The target is a helix-turn-helix domain-containing protein from Actinomycetes.

Target sequence: VRGGRVGEDELPAGRVGVGPEVAVLGLPGSWAEARTALRFTAEGTAQDPGERVVHADDLGGIALLAGLIAPGAEPPPDVRDLERAAADAPWMLATLHAVATTASLRAAADGVNVHHSTLQDRLTHAEAVLGWPVRTPRGRLRLHLALTLRHLARGG

Starting minibinder: NNYPTVVVKLYGPPEETDEEVDELIKELEEKGVPIIGNNLEGLSEEEIERVKEILKDIIKEVS

Modelled complex:
Amino acid sequence: VRGGRVGEDELPAGRVGVGPEVAVLGLPGSWAEARTALRFTAEGTAQDPGERVVHADDLGGIALLAGLIAPGAEPPPDVRDLERAAADAPWMLATLHAVATTASLRAAADGVNVHHSTLQDRLTHAEAVLGWPVRTPRGRLRLHLALTLRHLARGG
Amino acid sequence: NNYPTVVVKLYGPPEETDEEVDELIKELEEKGVPIIGNNLEGLSEEEIERVKEILKDIIKEVS
């Protein structure tokens, strides 16, 4: 891991936050940013989709959200609805994550390895439980924020 | 529950070393906190002592 960004295979198992590269005396700041980045990580499984490894340098303004909700805080309404939807079906979180993070519904369907029609059926179901659309630009943003807040509110 | 870990990086290859700094970094690596790189070149003795205190504080935090 010399001269570049640390590869995932050179990092510990589990969820990892990675601070910026700094001179040794800058370590306290880098450590703080690494702890913040850790809050945005996921297991990377169907039941907890997202990135196992988050680099603080990749967050930009997204990192500011960490200051708005404490670990273990009462989940916001959208997070509570997301958790309710997740309890309804084992495919829910992975499917919604794919919709939030890919450029198209076809890419999302490929990401969860289903036909486009199956994805559309899943999303019709998800929207009924959530109470708001996820297939519009505003809905995709709202969904992405809900998934992020779900991780930030996490107690662990 | 997962046991999350954080990683920080340091600039440059090691040009200068300090035995205690090396031991502290090794302890962090054993606790799952890799520190990549370690360059003490140009640091005063006082600054190296600050590095040791910083590393000890991080070790306390993860212990």
């Amino acid at each position: 891991v010399r001269g570049g960004r640390v590869g995932e295979d050179e990092l510990p198992a589990g969820r990892v936050g990675v601070g910026p590269e700094v001179a040794v005396l800058g370590l306290p700041g880098s450590w703080a940013e690494a702890r913040t980045a850790l809050r945005f990580t996921a297991e990377g499984t169907a039941q907890d989709p997202g990135e196992r490894v988050v680099h603080a340098d990749d967050l930009g303004g997204i990192a500011l959200l960490a200051g708005l909700i404490a670990p273990g805080a009462e989940p916001p309404p959208d997070v509570r609805d997301l958790e309710r939807a997740a309890a309804d079906a084992p495919w829910m979180l992975a499917t919604l994550h794919a919709v939030a993070t890919t450029a198209s519904l076809r890419a999302a369907a490929d990401g969860v390895n289903v036909h486009h029609s199956t994805l559309q059926d899943r999303l019709t179901h998800a929207e009924a439980v959530l109470g708001w659309p996820v297939r519009t630009p505003r809905g995709r943003l709202r969904l992405h924020l809900a998934l992020t807040l779900r991780h930030l509110a996490r107690g662990g | 529950n997962n046991y999350p870990t954080v990683v920080v990086k340091l600039y440059g290859p090691p040009e200068e070393t300090d035995e205690e700094v090396d031991e502290l970094i090794k302890e962090l690596e054993e606790k799952g906190v890799p520190i990549i790189g370690n360059n003490l070149e140009g640091l005063s003795e006082e600054e190296i002592e600050r590095v040791k205190e910083i590393l000890k504080d991080i070790i306390k935090e993860v212990s």

All structures and binding outcomes here are computed, not measured.

The first variant, Y11P, changes the loop just after the binder's first strand. Tyr11 rests against the target's Glu21, Val22 and Ala23, and hydrogen bonds to the backbones of Glu21 and Val22. Predicted binding is about the same, so the starting design remains the incumbent. Pro11 makes no lasting contact, and the binder shifts, losing links to the target's Pro12 and Arg15. The contacts do not explain why these losses cost so little.

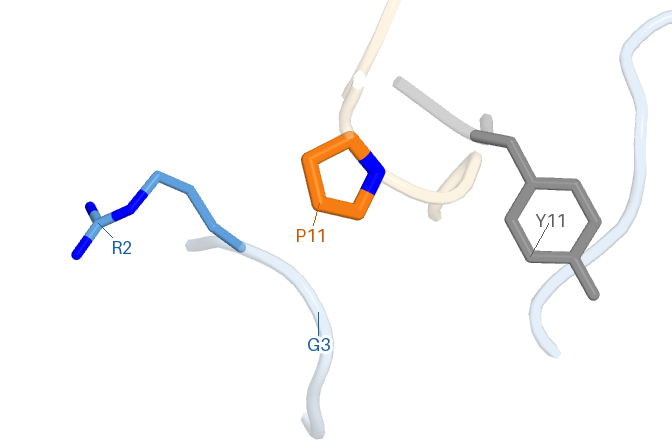
Y11P near target Arg2 and Gly3, with the old binder laid onto the new pose, the old side chain gray, the new one orange and target residues blue. Throughout, dashed lines are the polar contacts of just the one model drawn; the description keeps to bonds found in a majority of the models.

Next come G12S and I36F. The binder's Gly12 is a loop residue that grazes target Glu21, while Ile36, on the second strand, sits against target Val6. The pair is predicted to impair binding and is dropped. Phe36 reaches the target's Val1, Val6 and Leu11, and binder Lys9 gains a hydrogen bond to target Gly4. However, Ser12 has no steady partner, and neighboring Tyr11 stops packing against target Val22. Losing a flexible glycine may disturb the loop, though either replacement could be responsible.

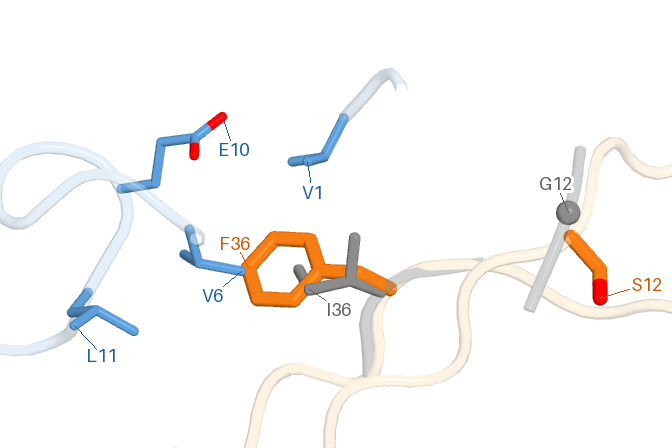
I36F and G12S, shown with target Val1, Val6, Glu10 and Leu11.

L10V shortens a side chain at the end of the binder's first strand, where leucine meets the target's Val24 and Leu27. This is predicted to stabilize the complex, and the variant becomes the incumbent. Val10 keeps both partners, although binder Ile54 loses touch with target Leu27. Valine branches close to the backbone and favors strand geometry, so it may cover the same hydrophobic patch with less strain.

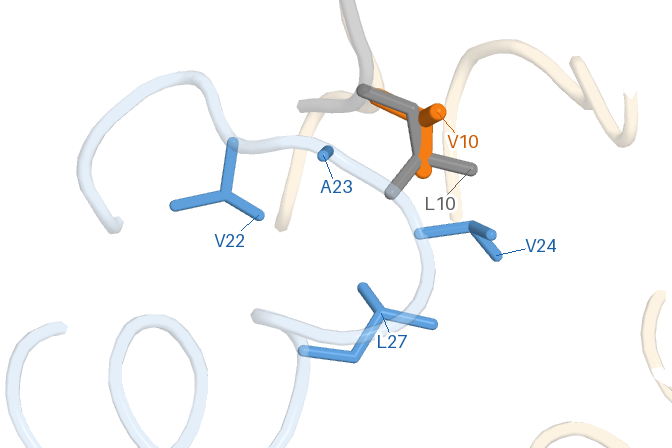
L10V beside target Val22, Ala23, Val24 and Leu27.

On the same strand, T5S is paired with V8L. Thr5 touches target Pro12 and forms backbone hydrogen bonds with target Arg15 and Gly17. Val8 faces Leu27, Ser30 and Trp31 on the target's helical surface. Together the replacements are predicted to improve binding greatly, and both are carried forward. Ser5 keeps Pro12 and Gly17 but loses the bond to Arg15, while Leu8 meets the same residues as valine did. The longer leucine may fill that space more snugly, but its effect cannot be separated from the serine's.

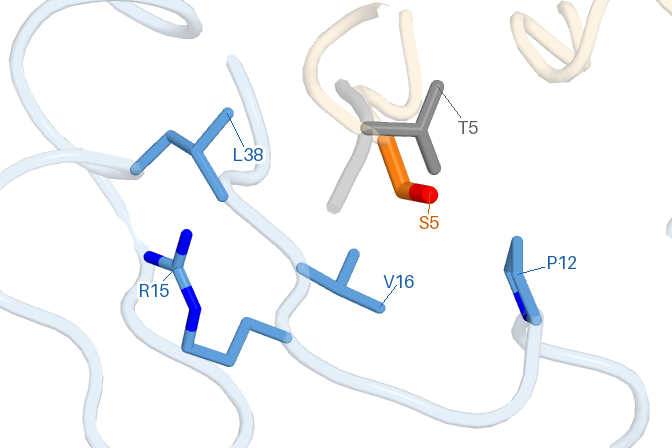
T5S with target Pro12, Arg15, Val16 and Leu38.

V10Y puts an aromatic ring where the binder's Val10 meets target Val24 and Leu27. It comes with P14E, at a loop proline that brushes target Arg2. The prediction is a strongly destabilized complex, so the incumbent stays. Tyr10 retains valine's partners, Glu14 makes no stable contact, and binder Leu40 comes away from target Val24. Crowding by tyrosine would fit the earlier preference for valine over leucine, although P14E may contribute.

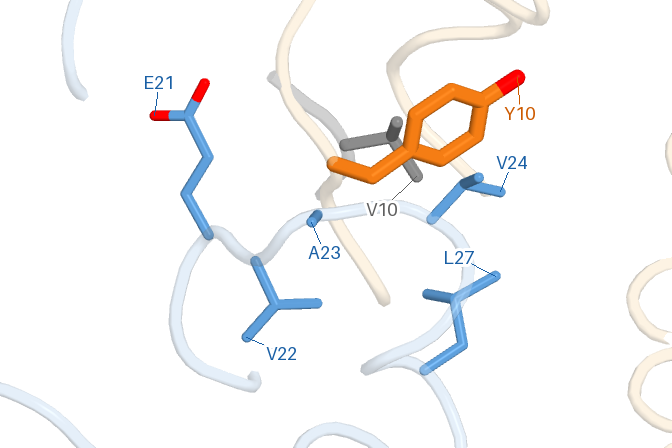
V10Y among target Glu21, Val22, Ala23, Val24 and Leu27.

Two binder glutamates change in E41S and E61D. Glu41 lies in a loop with no regular target contact. Glu61, on the second helix, packs against and hydrogen bonds to target Trp31 and forms a salt bridge with target Arg35. Predicted binding hardly moves, and neither replacement is kept. Ser41 stays out of the interface, while Asp61 reproduces the glutamate's interactions, suggesting that a shorter side chain can still deliver the carboxylate.

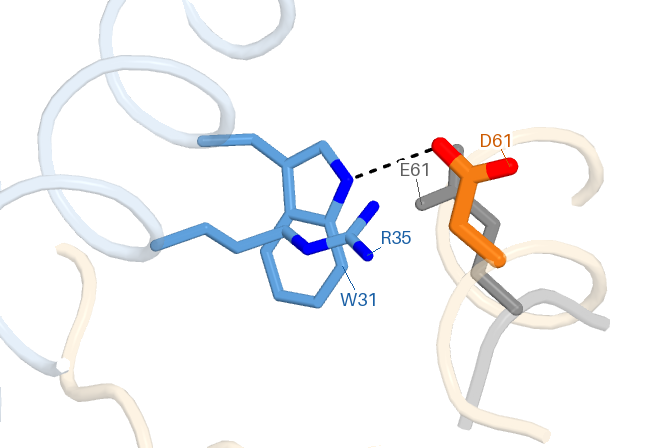
E61D next to target Trp31 and Arg35.

N38P and K56R alter a binder loop and the second helix, at positions where neither original residue engages the target. The complex is predicted to be about as stable as before, leaving the incumbent in place. Pro38 and Arg56 find no partners either. The loop apparently accepts a more rigid residue, and arginine preserves lysine's positive charge.

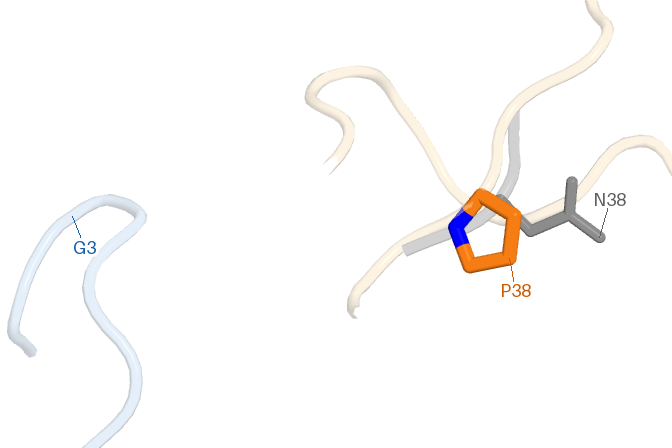
N38P near target Gly3.

P14S replaces only the binder's Pro14, which lightly touches target Arg2. It leaves predicted binding essentially unchanged and is not adopted. Ser14 has no persistent contact, so that light touch seems dispensable. This makes tyrosine the likelier culprit in the V10Y and P14E pair, although serine cannot tell us what a negative charge does here.

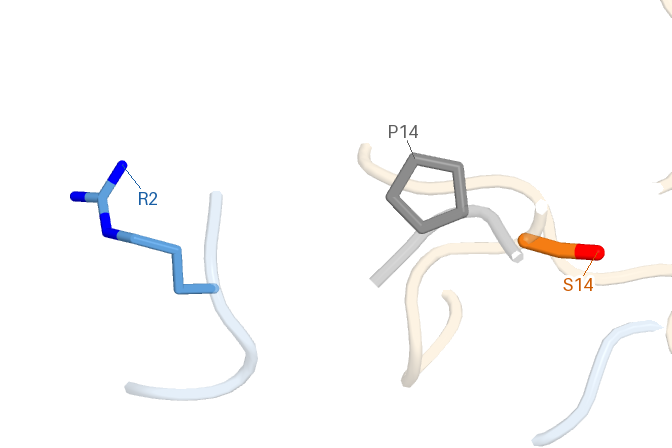
P14S beside target Arg2.

L43V and L55H change two binder leucines at the margin of the interface. Leu43, in a loop, skims target Val24 and Leu25, and Leu55, on the second helix, just reaches target Leu27. This variant is predicted to impair binding severely and is discarded. No reliable bound arrangement emerges, so there are no new contacts to interpret. One possibility is that the leucines support the binder's own hydrophobic core, which a shorter valine or polar histidine could unsettle.

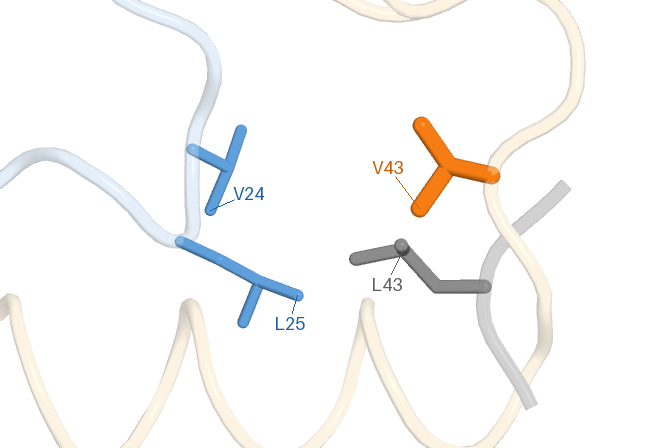
L43V with target Val24 and Leu25.

P13E introduces a negative charge at a binder loop proline that has no steady hold on the target. The predicted effect on binding is negligible, and the incumbent stands. Glu13 makes glancing contact with target Arg2. The charges are complementary, but such a loose encounter probably offers little over contact with water.

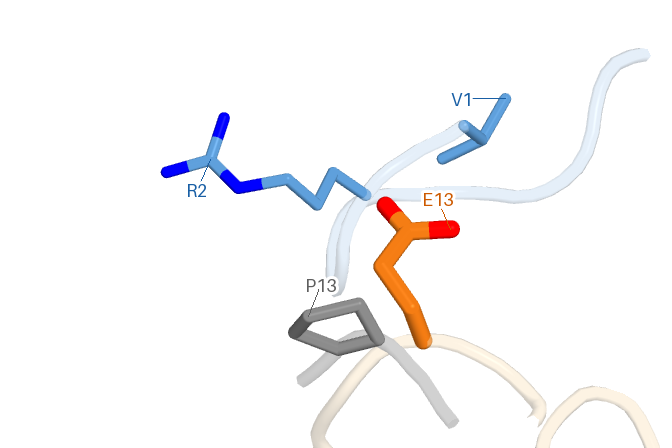
P13E near target Val1 and Arg2.

L8F and E61H both alter neighbors of the target's Trp31. Binder Leu8 lies against that ring and target Leu27 and Ser30, while binder Glu61 hydrogen bonds to it and pairs with target Arg35. The combination is predicted to destabilize the complex greatly and is rejected. The binder shifts, Phe8 now meets target Val24 and Leu27, and His61 only grazes its former partners. Binder Val6 and Val7 also trade contacts, with Val6 losing target Ala34 and Arg35. An oversized ring, the lost salt bridge or both could explain the result.

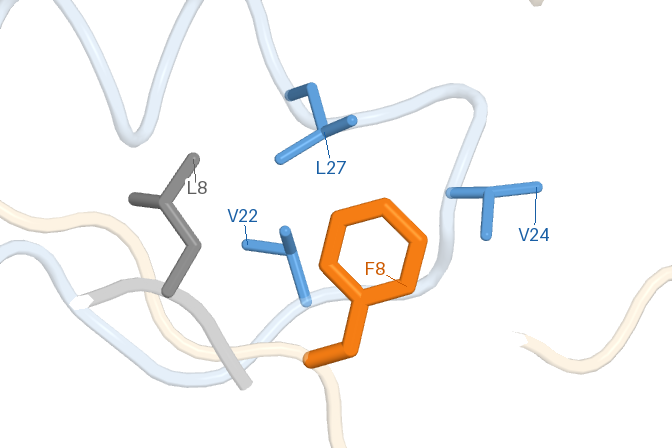
L8F with target Val22, Val24 and Leu27, the old binder overlaid on the new pose.

V33G removes a side chain on the binder's second strand that leans on target Trp31. Alongside it, E61M replaces the glutamate that links to target Trp31 and Arg35. Binding is predicted to be badly impaired, and the incumbent is retained. Gly33 loses contact, and Met61 touches Trp31 without the hydrogen bond or salt bridge. Binder Val6 also leaves Trp31 and picks up target Leu38. The likely problem is a less complete enclosure of the tryptophan, to which both replacements could contribute.

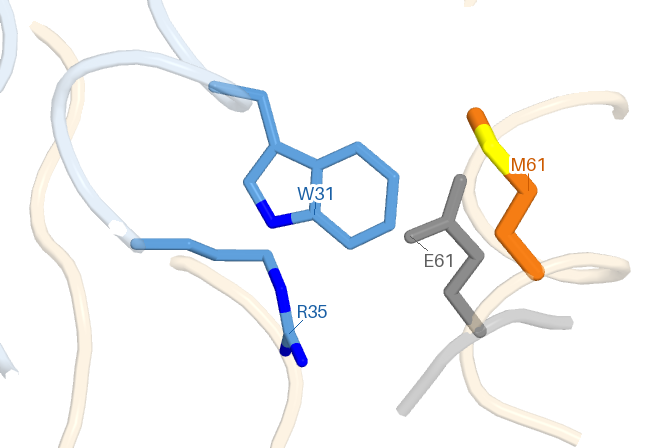
E61M beside target Trp31 and Arg35.

K9F and G12R are tried together. Lys9, on the binder's first strand, contacts target Val18 and Glu21 and shares a backbone hydrogen bond with target Val22. Gly12 lightly touches the same Glu21. A large destabilization of the complex is predicted, so neither is kept. Phe9 preserves those contacts and adds target Val6, and Arg12 still only brushes Glu21, so the contacts offer no clear explanation. Lysine's charge beside the glutamate may matter, as may the glycine, which was also lost in the G12S pair.

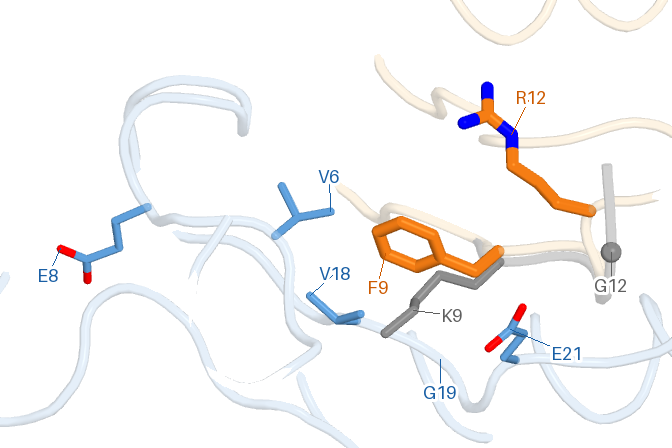
K9F and G12R with target Val6, Glu8, Val18, Gly19 and Glu21.

In S5P and N38I, the binder gives up a strand serine that touches target Pro12 and bonds to the backbone of target Gly17, along with a loop asparagine that has no target partner. The variant is predicted to impair binding sharply and is set aside. Pro5 still meets Pro12, but the backbone bond is gone. Ile38 edges up to target Val24, which binder Leu40 no longer packs against. Proline lacks an amide hydrogen and fits strands poorly, so disrupted strand pairing is a plausible cause, though N38I may share the blame.

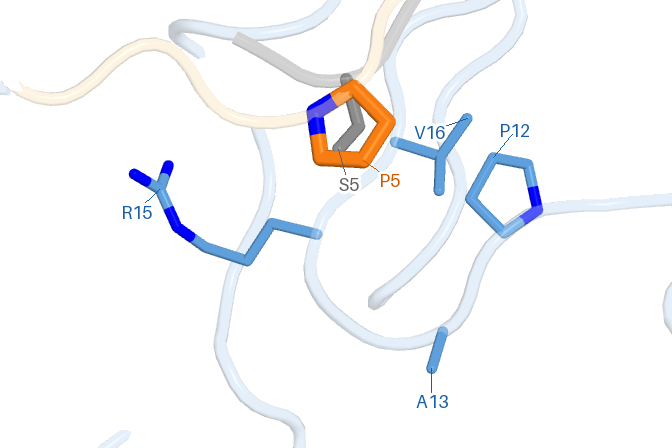
S5P near target Pro12, Ala13, Arg15 and Val16.

G37W exchanges the smallest residue for the largest, at a binder loop position without a consistent target contact. It is predicted to destabilize the complex severely, and glycine stays. Trp37 makes only marginal contact with target Arg2 and Val24, which does not account for the size of the effect. The loop may need a backbone shape that favors glycine, or simply lack room for the ring.

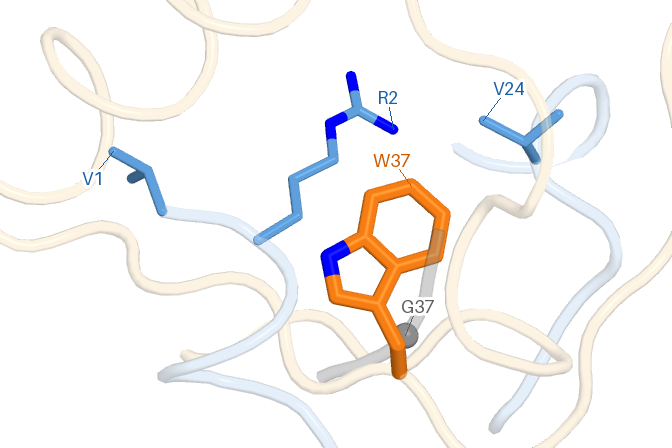
G37W with target Val1, Arg2 and Val24.

I35H changes a residue on the binder's second strand that only just reaches target Leu27. Here the prediction is greatly impaired binding, and the incumbent holds. His35 does gain a hydrogen bond to the backbone of target Glu10. Isoleucine may be supporting the strand and the binder's internal packing, a role that the new polar contact would not replace.

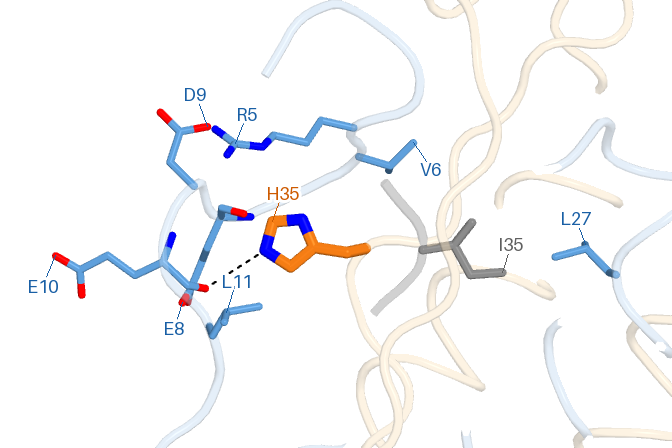
I35H with nearby target residues including Val6, Glu10, Leu11 and Leu27.

P4L and I36Y enlarge two binder side chains. Pro4, just before the first strand, rests on target Leu38, and Ile36 rests on target Val6. Predicted binding stays level, so the variant is not taken up. Both contacts survive, Leu4 adds target Arg15, and Tyr36 hydrogen bonds to the backbone of target Glu10. Binder Tyr3 also gains a backbone bond with Arg15. It is unclear why these additions bring no benefit, but the apparent tolerance of a ring at position 36 casts more suspicion on G12S in the earlier pairing with I36F.

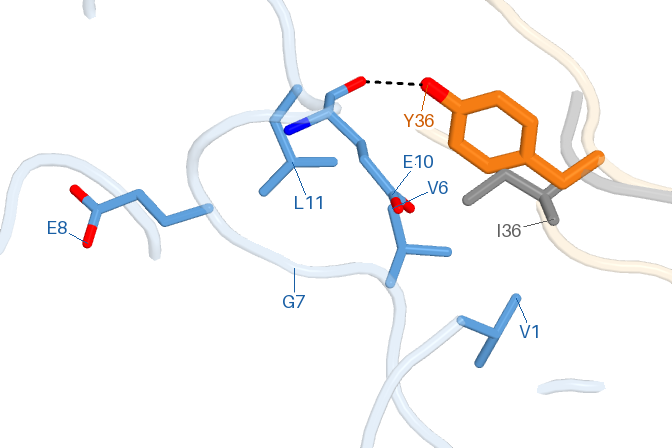
I36Y among target residues including Val1, Val6, Glu10 and Leu11.

Y3P and P34E add a proline in one place and remove one in another. Tyr3, in the binder's opening loop, has no settled target contact, while Pro34, on the second strand, lies against target Pro12. The pair is predicted to improve binding and becomes the incumbent. Pro3 skims the target's Ala13, Gly14 and Arg15, and Glu34 keeps only a light touch on Pro12. Binder Asn2 settles against Ala13, while binder Val6 loses target Arg35. Proline may steady the opening loop beside the target, but the gain could also come from Glu34.

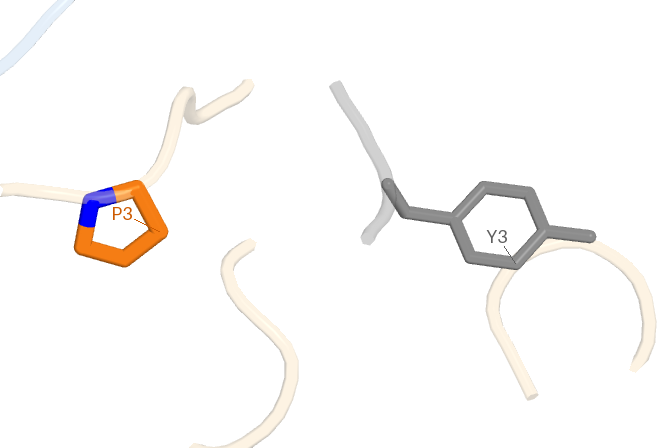
Y3P with the old binder laid onto the new pose and no target residue close enough to draw.

That variant is the best design overall. It carries Y3P, T5S, V8L, L10V and P34E, has a confidently modelled interface, and is predicted to bind far better than the starting design.

Final sequence: NNPPSVVLKVYGPPEETDEEVDELIKELEEKGVEIIGNNLEGLSEEEIERVKEILKDIIKEVS

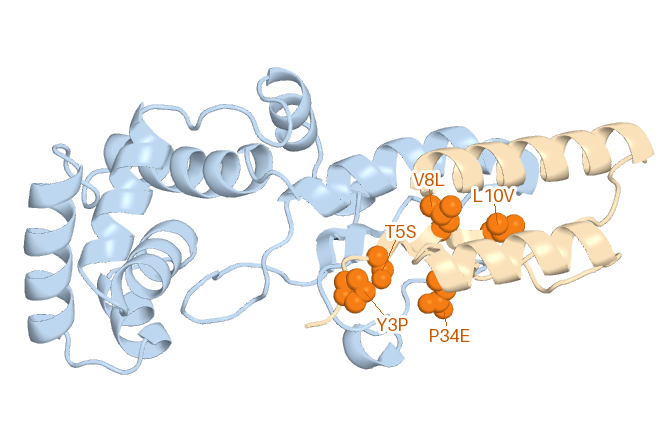
The whole final complex, with the target pale blue, the binder pale orange and side chains that differ from the start as orange spheres.

Against this target, the predictions favor a binder whose first strand pairs with the target's backbone. In the final design, binder Ser5, Val7, Lys9 and the adjoining Tyr11 hydrogen bond along target Arg15, Gly17, Gly19 and Val22. Aliphatic side chains on that strand cover the neighboring hydrophobic surface: binder Val6 meets target Trp31 and Ala34, Leu8 meets target Leu27, Ser30 and Trp31, and Val10 meets target Val24 and Leu27. Size appears to matter. Valine at position 10 is the only predicted gain traced to a single replacement, while leucine at 8 is favored together with serine at 5.

The favored designs also surround target Trp31 with binder Val33, Ile58 and Val62, and keep an acidic residue at binder position 61, either glutamate or aspartate, to link Trp31 and Arg35. Earlier in the binder's second helix, Glu47, Arg50, Val51 and Ile54 cover target Leu25, while Leu40 reaches target Val24 from a loop. At the edge of the interface, binder Pro3 and Glu34 are favored as a pair.

The predictions argue against aromatic rings at binder positions 8, 9 and 10, proline at 5, and giving up Gly12, Val33, Leu43, Leu55 or the acid at 61, though all of that evidence comes from paired replacements. The case against histidine at 35 and tryptophan at 37 is direct. Binder Ile35 and Gly37 have little or no contact with the target, yet the predictions strongly favor them over those substitutes, probably because they help hold the binding surface in shape.